Mutating a minibinder against a Marivivens GFA family protein

The target, a GFA family protein from Marivivens: MIEGQCLCGEVKFRFDGTPEYIAECNCGACRRYATLWAYGDHDTIEIEHGEMVVYFRNDKMLGFYSCAKCGCTTHWDGAEPGYRGRRAVNMRLAEPEDIKDIRIRHFDGRDTWTYLD

The starting minibinder, 80 residues long: GLEERLEAAARRILERARERARRQLEGPVLERITNMLPMALEDAERDIRRKASPEIVEQARLRAEYILENLPDVVEAGRQ

Predicted structure:
């Protein structure tokens, strides 16, 4: 179990177990939000939150959610039918001690859609 | 068993989608799209191992079709 929260505490998440890796993606959205993604679904990831701001790119595959109060980007949810039920949490919001031993993979979401390592 | 049959079904769907992409696309676009499809397979296999359900195979099919039907936006999303 790994827990995290946004800066103001209005968004809290729990990740069931420990992910095999967390992903640092270089696409335009992820590099600007500066996120580390642990992927899952609504069974492995539980989120309690207040008001959120959501951003959708033109492909509308994912909705990127940020706390409306403090602006932390906390998770994405799949928005199109093929991604429905998929989600990821931003492990930058977990305690550093809880994630320090988890492998970080670098994902090229900008161009090739492949892991670089 | 059921798990193995579902994984085989998802694999067939995604390999057919990759073959369709190879016939239609070239260069960096082909590279990106043909990499998105095996990633979807890995997701489906992981989900099936957690809960073997035919719905997961249908989700893989819908994902593959969405990617192929929305190519300009899917390619451009990497820069948005």
């Amino acid at each position: 179990m790994i827990e995290g929260q946004c800066l103001c505490g209005e968004v809290k998440f729990r990740f069931d177990g420990t992910p095999e890796y967390i992903a640092e993606c270089n696409c335009g959205a992820c590099r600007r939000y500066a996120t580390l993604w642990a992927y899952g679904d609504h069974d492995t990831i539980e989120i309690e939150h207040g008001e959120m701001v959501v951003y959708f790119r033109n492909d509308k595959m994912l909705g990127f959610y940020s706390c409306a109060k403090c602006g932390c980007t906390t998770h994405w949810d799949g928005a199109e039918p093929g991604y429905r039920g998929r989600r990821a949490v931003n492990m930058r919001l977990a305690e550093p001690e809880d994630i320090k031993d988890i492998r970080i993979r670098h994902f090229d979401g900008r161009d090739t859609w492949t892991y670089l390592d | 068993g059921l798990e193995e049959r579902l994984e085989a079904a998802a694999r067939r769907i995604l390999e057919r989608a990759r073959e369709r992409a190879r016939r239609q696309l070239e260069g960096p676009v082909l590279e990106r799209i043909t990499n998105m499809l095996p990633m979807a397979l890995e997701d489906a296999e992981r989900d099936i191992r957690r809960k073997a359900s035919p719905e997961i195979v249908e989700q893989a099919r819908l994902r593959a079709e969405y990617i192929l039907e929305n190519l300009p936006d899917v390619v451009e999303a990497g820069r948005q």

The site is made largely of loops. Binder helix 2 faces the target stretch from Phe107 to Tyr115, along with target Asp41 and Arg86. Helix 3 and the binder's tail run past target Glu80 to Arg84, Arg57 to Met61, and Gly28. All structures and binding effects here are computed rather than measured, and may be mistaken. Each mutant is compared with the parent sequence, meaning the best design so far.

1. Q: What does N35D do in helix 2? A: It is predicted to bind far worse. Binder Asn35 hydrogen-bonds to the backbone of target Thr112 and rests against Trp113 and Thr114, whereas the mutant has no reliable pose. Aspartate has a similar shape but cannot donate a hydrogen bond, which probably matters here.

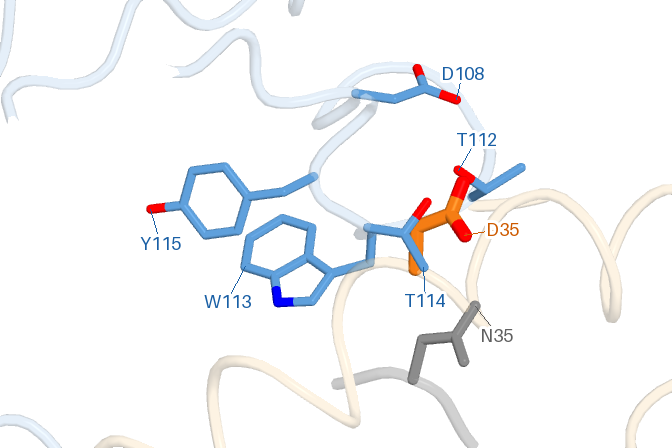
N35D on the parent's pose near target Thr112 and Trp113, with the old side chain gray, the new one orange and target residues blue. Dashes in these pictures mark polar contacts in a single prediction; the text counts only contacts that most of the models share.

2. Q: How does A77F, in helix 3, fare? A: It is computed to be unfavorable. Phenylalanine keeps alanine's contacts with target Arg57 and Asp59 and adds Met61 and Trp113, but binder Asp73 leaves target Asn58. The ring may be too bulky for the helix to sit as before.

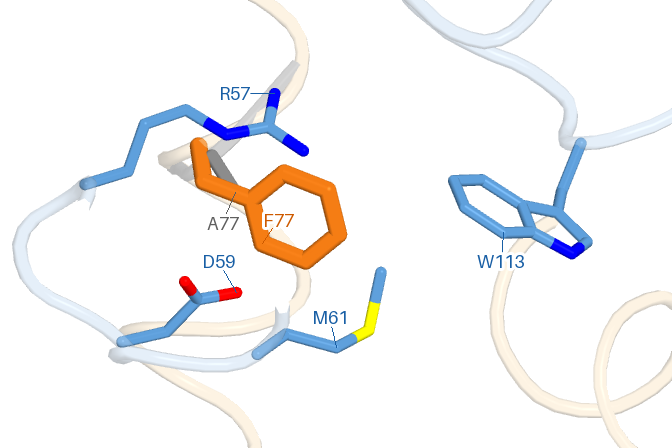
A77F among target Arg57, Asp59, Met61 and Trp113.

3. Q: What follows from Y66F in helix 3? A: The predicted effect is strongly negative, and the binder's placement becomes uncertain. Binder Tyr66 lies against target Asp59, Met61 and Glu80 and hydrogen-bonds to the Asp59 backbone. Only the hydroxyl is removed, suggesting that this bond is an anchor.

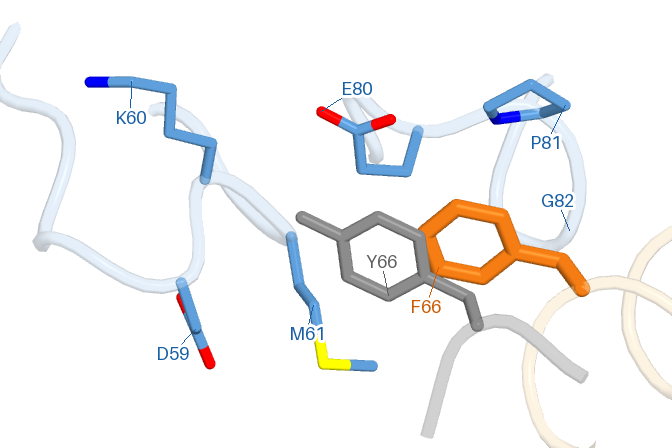
Y66F on the parent's pose, beside target Asp59, Met61 and Glu80.

4. Q: What is the effect of R50S in helix 2? A: It is predicted to be very harmful. Binder Arg50 forms a salt bridge with target Asp41 and touches Thr44. No dependable complex emerges with serine, which is presumably too short, as well as uncharged, to engage that acid.

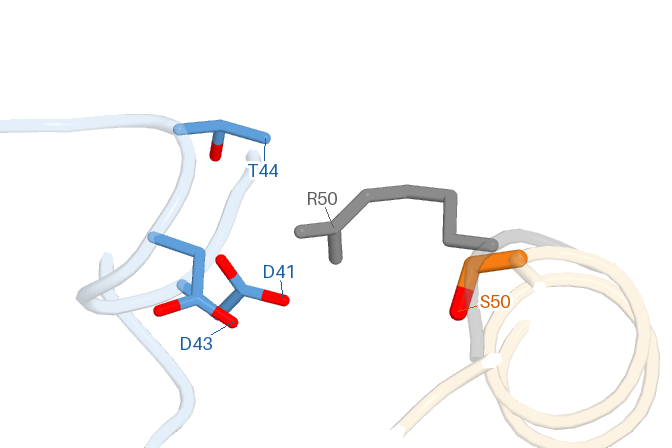
R50S on the parent's pose, near target Asp41, Asp43 and Thr44.

5. Q: And R79Q, at the end of helix 3? A: This is computed to be highly unfavorable, with no trustworthy pose. Binder Arg79 pairs with target Asp111 while sitting near the like charge of target Arg110. Losing the pair may contribute, though one replacement cannot show that the charge is required.

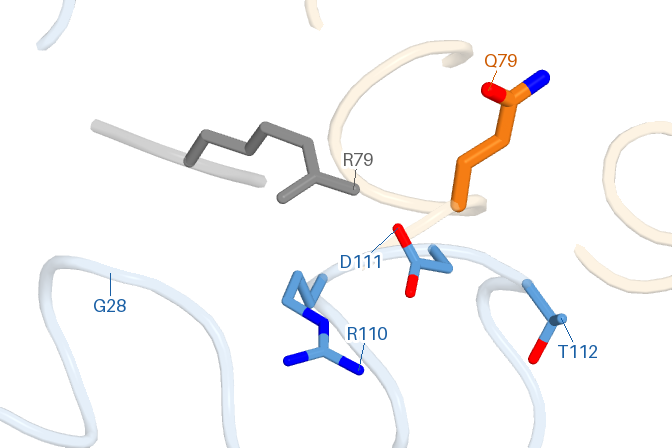
R79Q on the parent's pose, near target Arg110 and Asp111.

6. Q: What happens one position earlier, with G78R? A: The mutant is predicted to bind much worse and cannot be placed reliably. Binder Gly78 makes a backbone-to-backbone hydrogen bond with target Gly28, and so close an approach probably leaves little room for arginine.

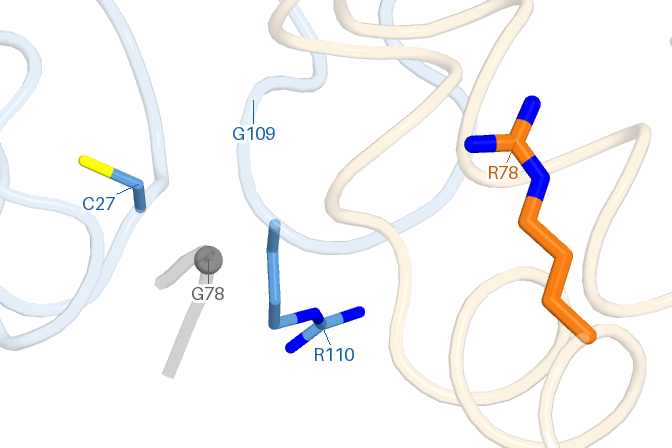
G78R on the parent's pose, near target Cys27, Gly109 and Arg110.

7. Q: How does A77S compare with the parent sequence? A: It is predicted to bind better. Binder Ser77 keeps the backbone hydrogen bond to target Arg57 and adds a hydrogen bond to Asp59, although packing against Arg57 lapses, as does that of binder Arg50 against target Thr44. A small hydroxyl donor plausibly suits the neighboring acid. A77S is carried forward.

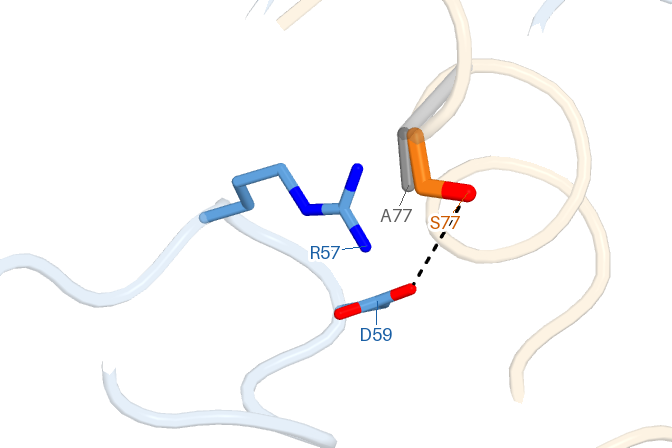
A77S beside target Arg57 and Asp59.

8. Q: What does Q59M do in helix 3? A: The predicted effect is about neutral. Binder Gln59 only grazes target Pro81 and Gly82, while methionine settles against both and Arg84. Binder Arg50 meanwhile loses a salt bridge to target Asp43, so gains and losses may cancel. The parent sequence stays.

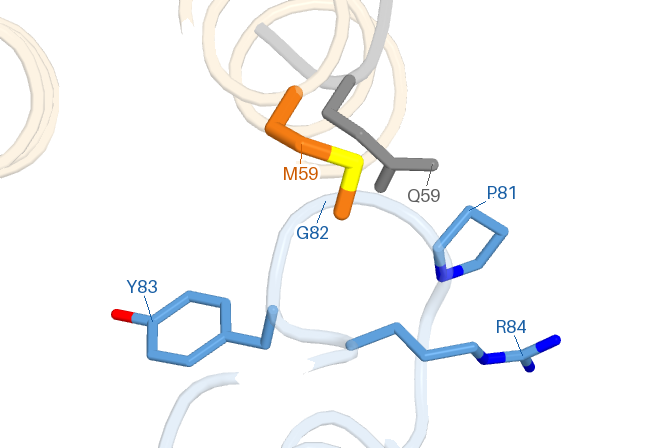
Q59M beside target Pro81, Gly82 and Arg84.

9. Q: What comes of R50V/D73Q/R79Y? A: The set is predicted to be very harmful, leaving no credible pose. In the parent sequence, Arg50 bridges to target Asp41 and Asp43, Asp73 touches target Asn58 and Asp59, and Arg79 pairs with target Asp111. Losing both arginines is a plausible cause, but their shares cannot be separated.

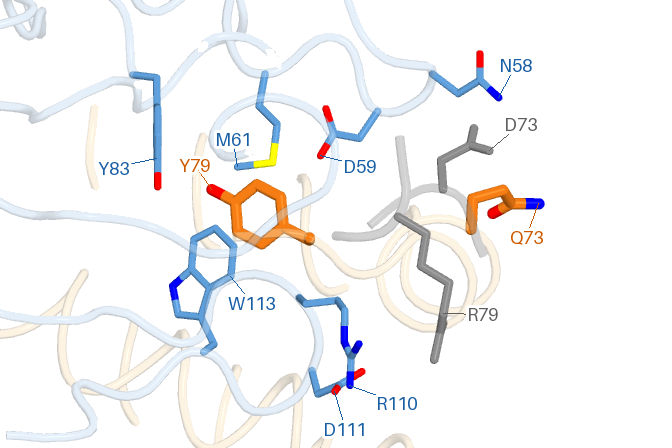
R79Y and D73Q on the parent's pose, with target Asn58, Asp59 and Asp111.

10. Q: How about D43N/Y66S/R79I? A: The predicted effect is strongly negative, with the complex left undefined. Binder Asp43 hardly reaches target Arg86, but the other mutations remove Tyr66's ring and the Arg79 bridge to target Asp111. Serine probably cannot reach the target Asp59 backbone, though no mutation is isolated here.

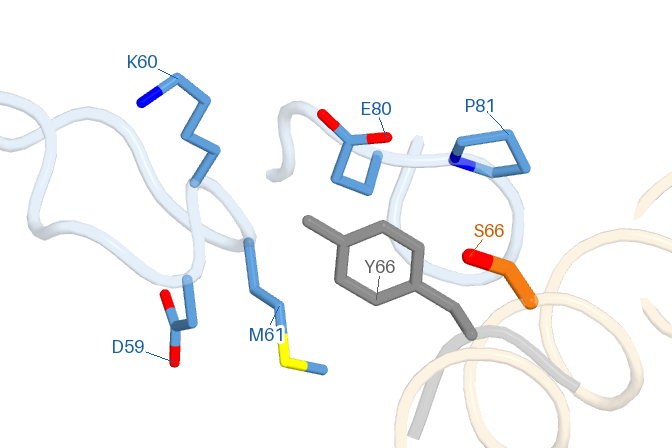
Y66S on the parent's pose, near target Asp59, Met61 and Glu80.

11. Q: What does D47E do in helix 2? A: It is computed to be highly unfavorable. Binder Asp47 forms a salt bridge with target Arg86; glutamate loses it yet stays near the like charge of target Asp41. Other contacts shift too, with binder Gln80 releasing target Asn58. The longer acid may disturb the wider fit, which could matter more than the missing bridge.

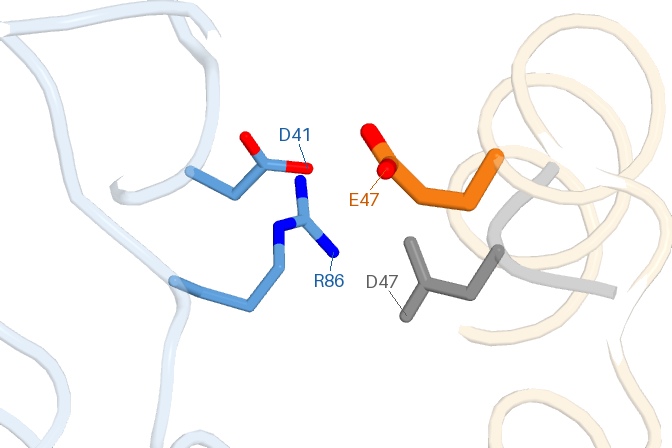
D47E with target Asp41 and Arg86.

12. Q: What is the result of Q59M/V74I/V75A, all in helix 3? A: The combination is predicted to be helpful. Binder Ile74 rests on target Asp59 and Met61, which valine only brushed, Met59 meets target Gly82, and position 75 makes no lasting contact. Binder Arg50 loses its bridge to target Asp43, and Arg63 its hydrogen bond to target Gly82. Since Q59M alone is neutral, fuller packing at 74 is a reasonable but unproven explanation. All three are carried forward.

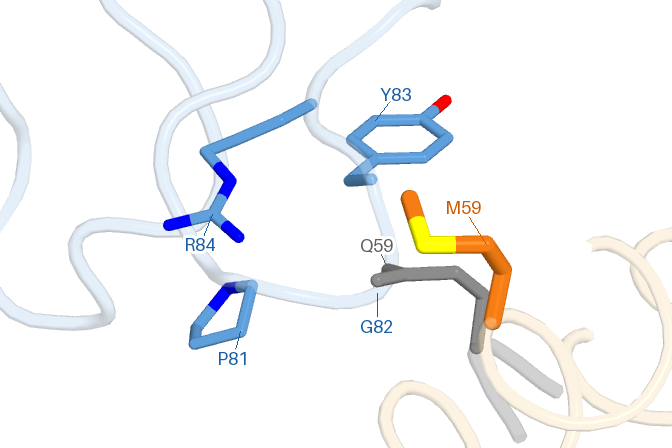
Q59M near target Pro81, Gly82 and Tyr83.

13. Q: How does P38E, in helix 2, fare? A: It is computed to be favorable and joins the parent sequence. The contacts do not explain why: neither residue steadily touches the target, and binder Met39 and Ser77 lose interactions with target Tyr115 and Arg57, respectively, although binder Asp47 is no longer close to target Asp41. Removing a proline may steady the helix.

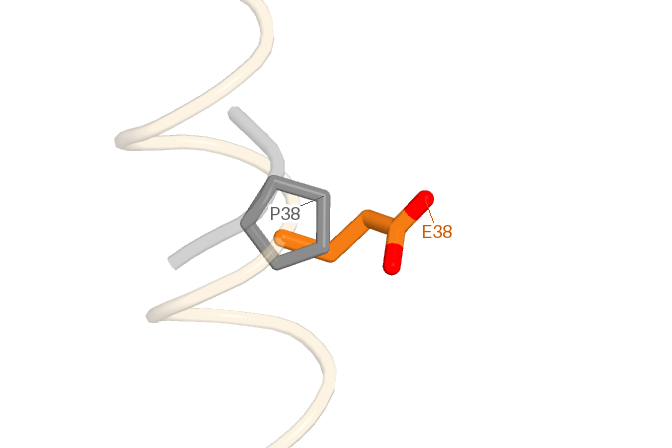
P38E, with no target residue close enough to draw.

14. Q: What follows from E31K/L62K/R79M? A: The set is predicted to be harmless, without a gain, and is not kept. Binder Lys31 and Lys62 touch target Thr112 and Pro81, as their predecessors do. Met79 gives up the bridge to target Asp111, while binder Asp43 gains one to target Arg86, perhaps compensating. In this setting, Arg79 appears replaceable.

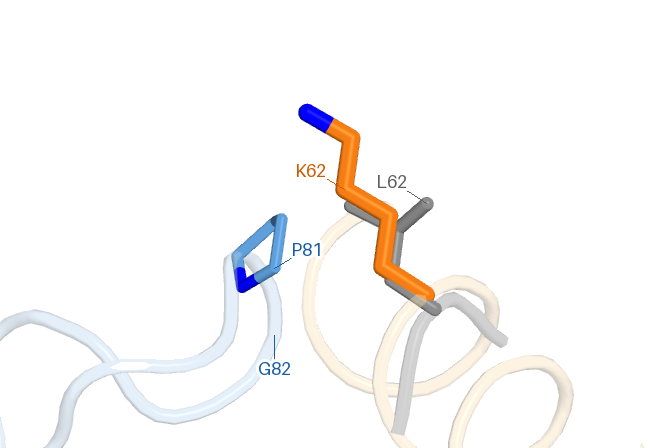
L62K beside target Pro81 and Gly82.

15. Q: What about R63Q/R79A/Q80F? A: This mutant is predicted to bind worse. Binder Gln63 keeps its packing and adds a hydrogen bond to target Tyr83, but Ala79 loses target Asp111, and Phe80 drops the tail's hydrogen bonds to target Tyr55 and Asn58. A looser tail may outweigh contacts regained by binder Met39 and Ser77, though the mutations are not separated.

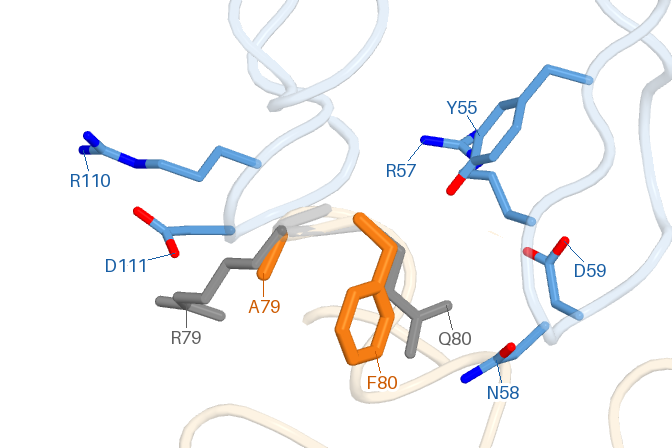
Q80F and R79A with target Tyr55, Asn58 and Asp111.

16. Q: What does R32A/Y66W/S77V do? A: Its predicted effect is strongly negative, and no reliable pose remains. Binder Arg32, in helix 2, hydrogen-bonds to the backbone of target Gly109, Arg110 and Asp111, which alanine's side chain cannot do. Tryptophan lacks Tyr66's hydroxyl, and valine replaces a serine now only lightly touching the target. Any of these could contribute.

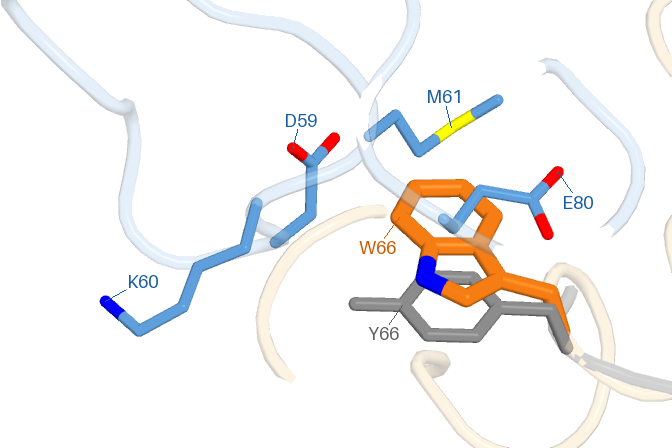
Y66W on the parent's pose, near target Asp59, Met61 and Glu80.

17. Q: What is the effect of D47A? A: It is computed to be neutral and is not adopted. By now binder Asp47 scarcely reaches target Arg86, and alanine makes no steady contact. The acid seems dispensable here, which suggests that glutamate's trouble comes from a poorly placed charge.

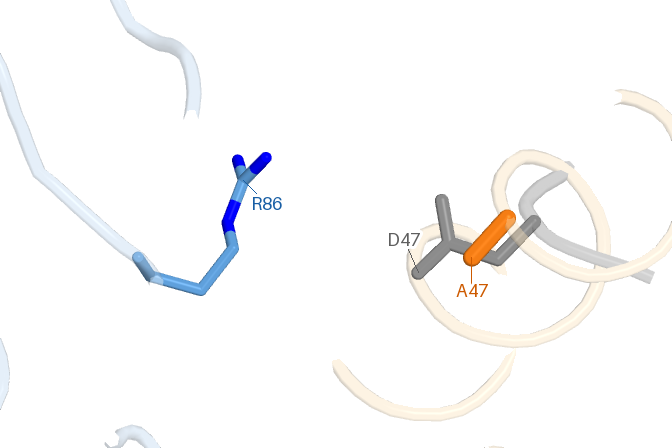
D47A near target Arg86.

18. Q: How does M59I compare? A: It is predicted to bind about equally well, so the parent sequence stays. Both side chains lie against target Gly82, and binder Arg63 gains a hydrogen bond to target Tyr83. Binder position 59 appears tolerant of glutamine, methionine and isoleucine alike.

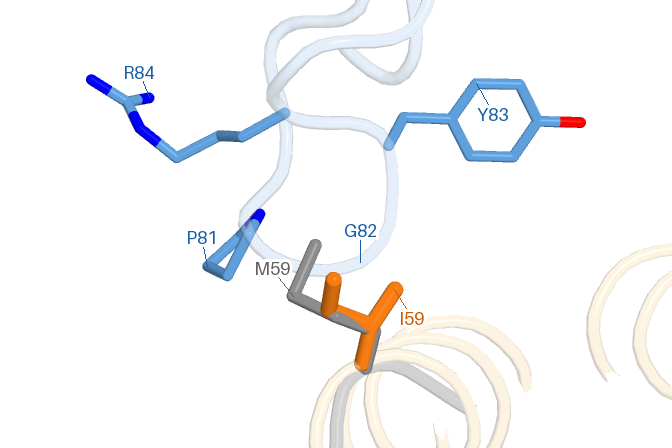
M59I beside target Pro81, Gly82 and Tyr83.

The best design is mutant 13, which carries P38E/Q59M/V74I/V75A/A77S and is predicted to bind far better than the start, with a confidently modelled interface: GLEERLEAAARRILERARERARRQLEGPVLERITNMLEMALEDAERDIRRKASPEIVEMARLRAEYILENLPDIAESGRQ

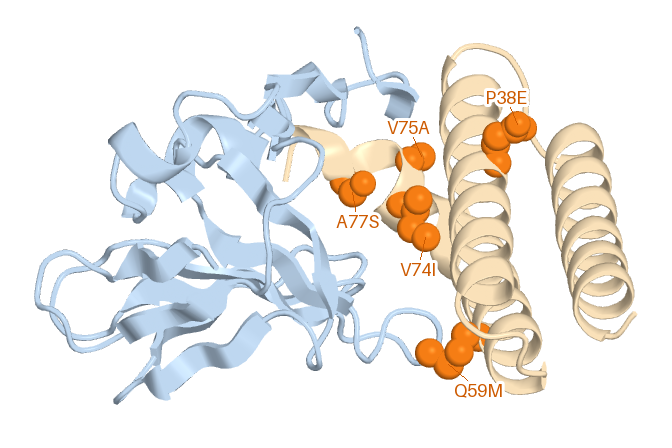
The final complex, with the target pale blue, the binder pale orange and side chains that differ from the start as orange spheres.

The predictions favor a binder that hydrogen-bonds to this target's loop backbones. The clearest cases are binder Asn35, facing target Thr112, and Tyr66, facing target Asp59. Binder Arg32 appears to act similarly but is never changed alone. Also favored are a long positive side chain at binder position 50 for target Asp41, and glycine at 78 beside target Gly28.

Around these anchors, the preferred design places binder Met36 and Met39 against target Trp113, isoleucine at 74 against target Met61, a small serine at 77 and a hydrogen-bonding glutamine at 80, with glutamate rather than proline at 38. Binder position 59 is permissive, and arginine is the safer choice at 79, although methionine is tolerated in one combination. The predictions disfavor aspartate at 35, glutamate at 47, losing the tyrosine hydroxyl at 66, and bulk at 77 or 78.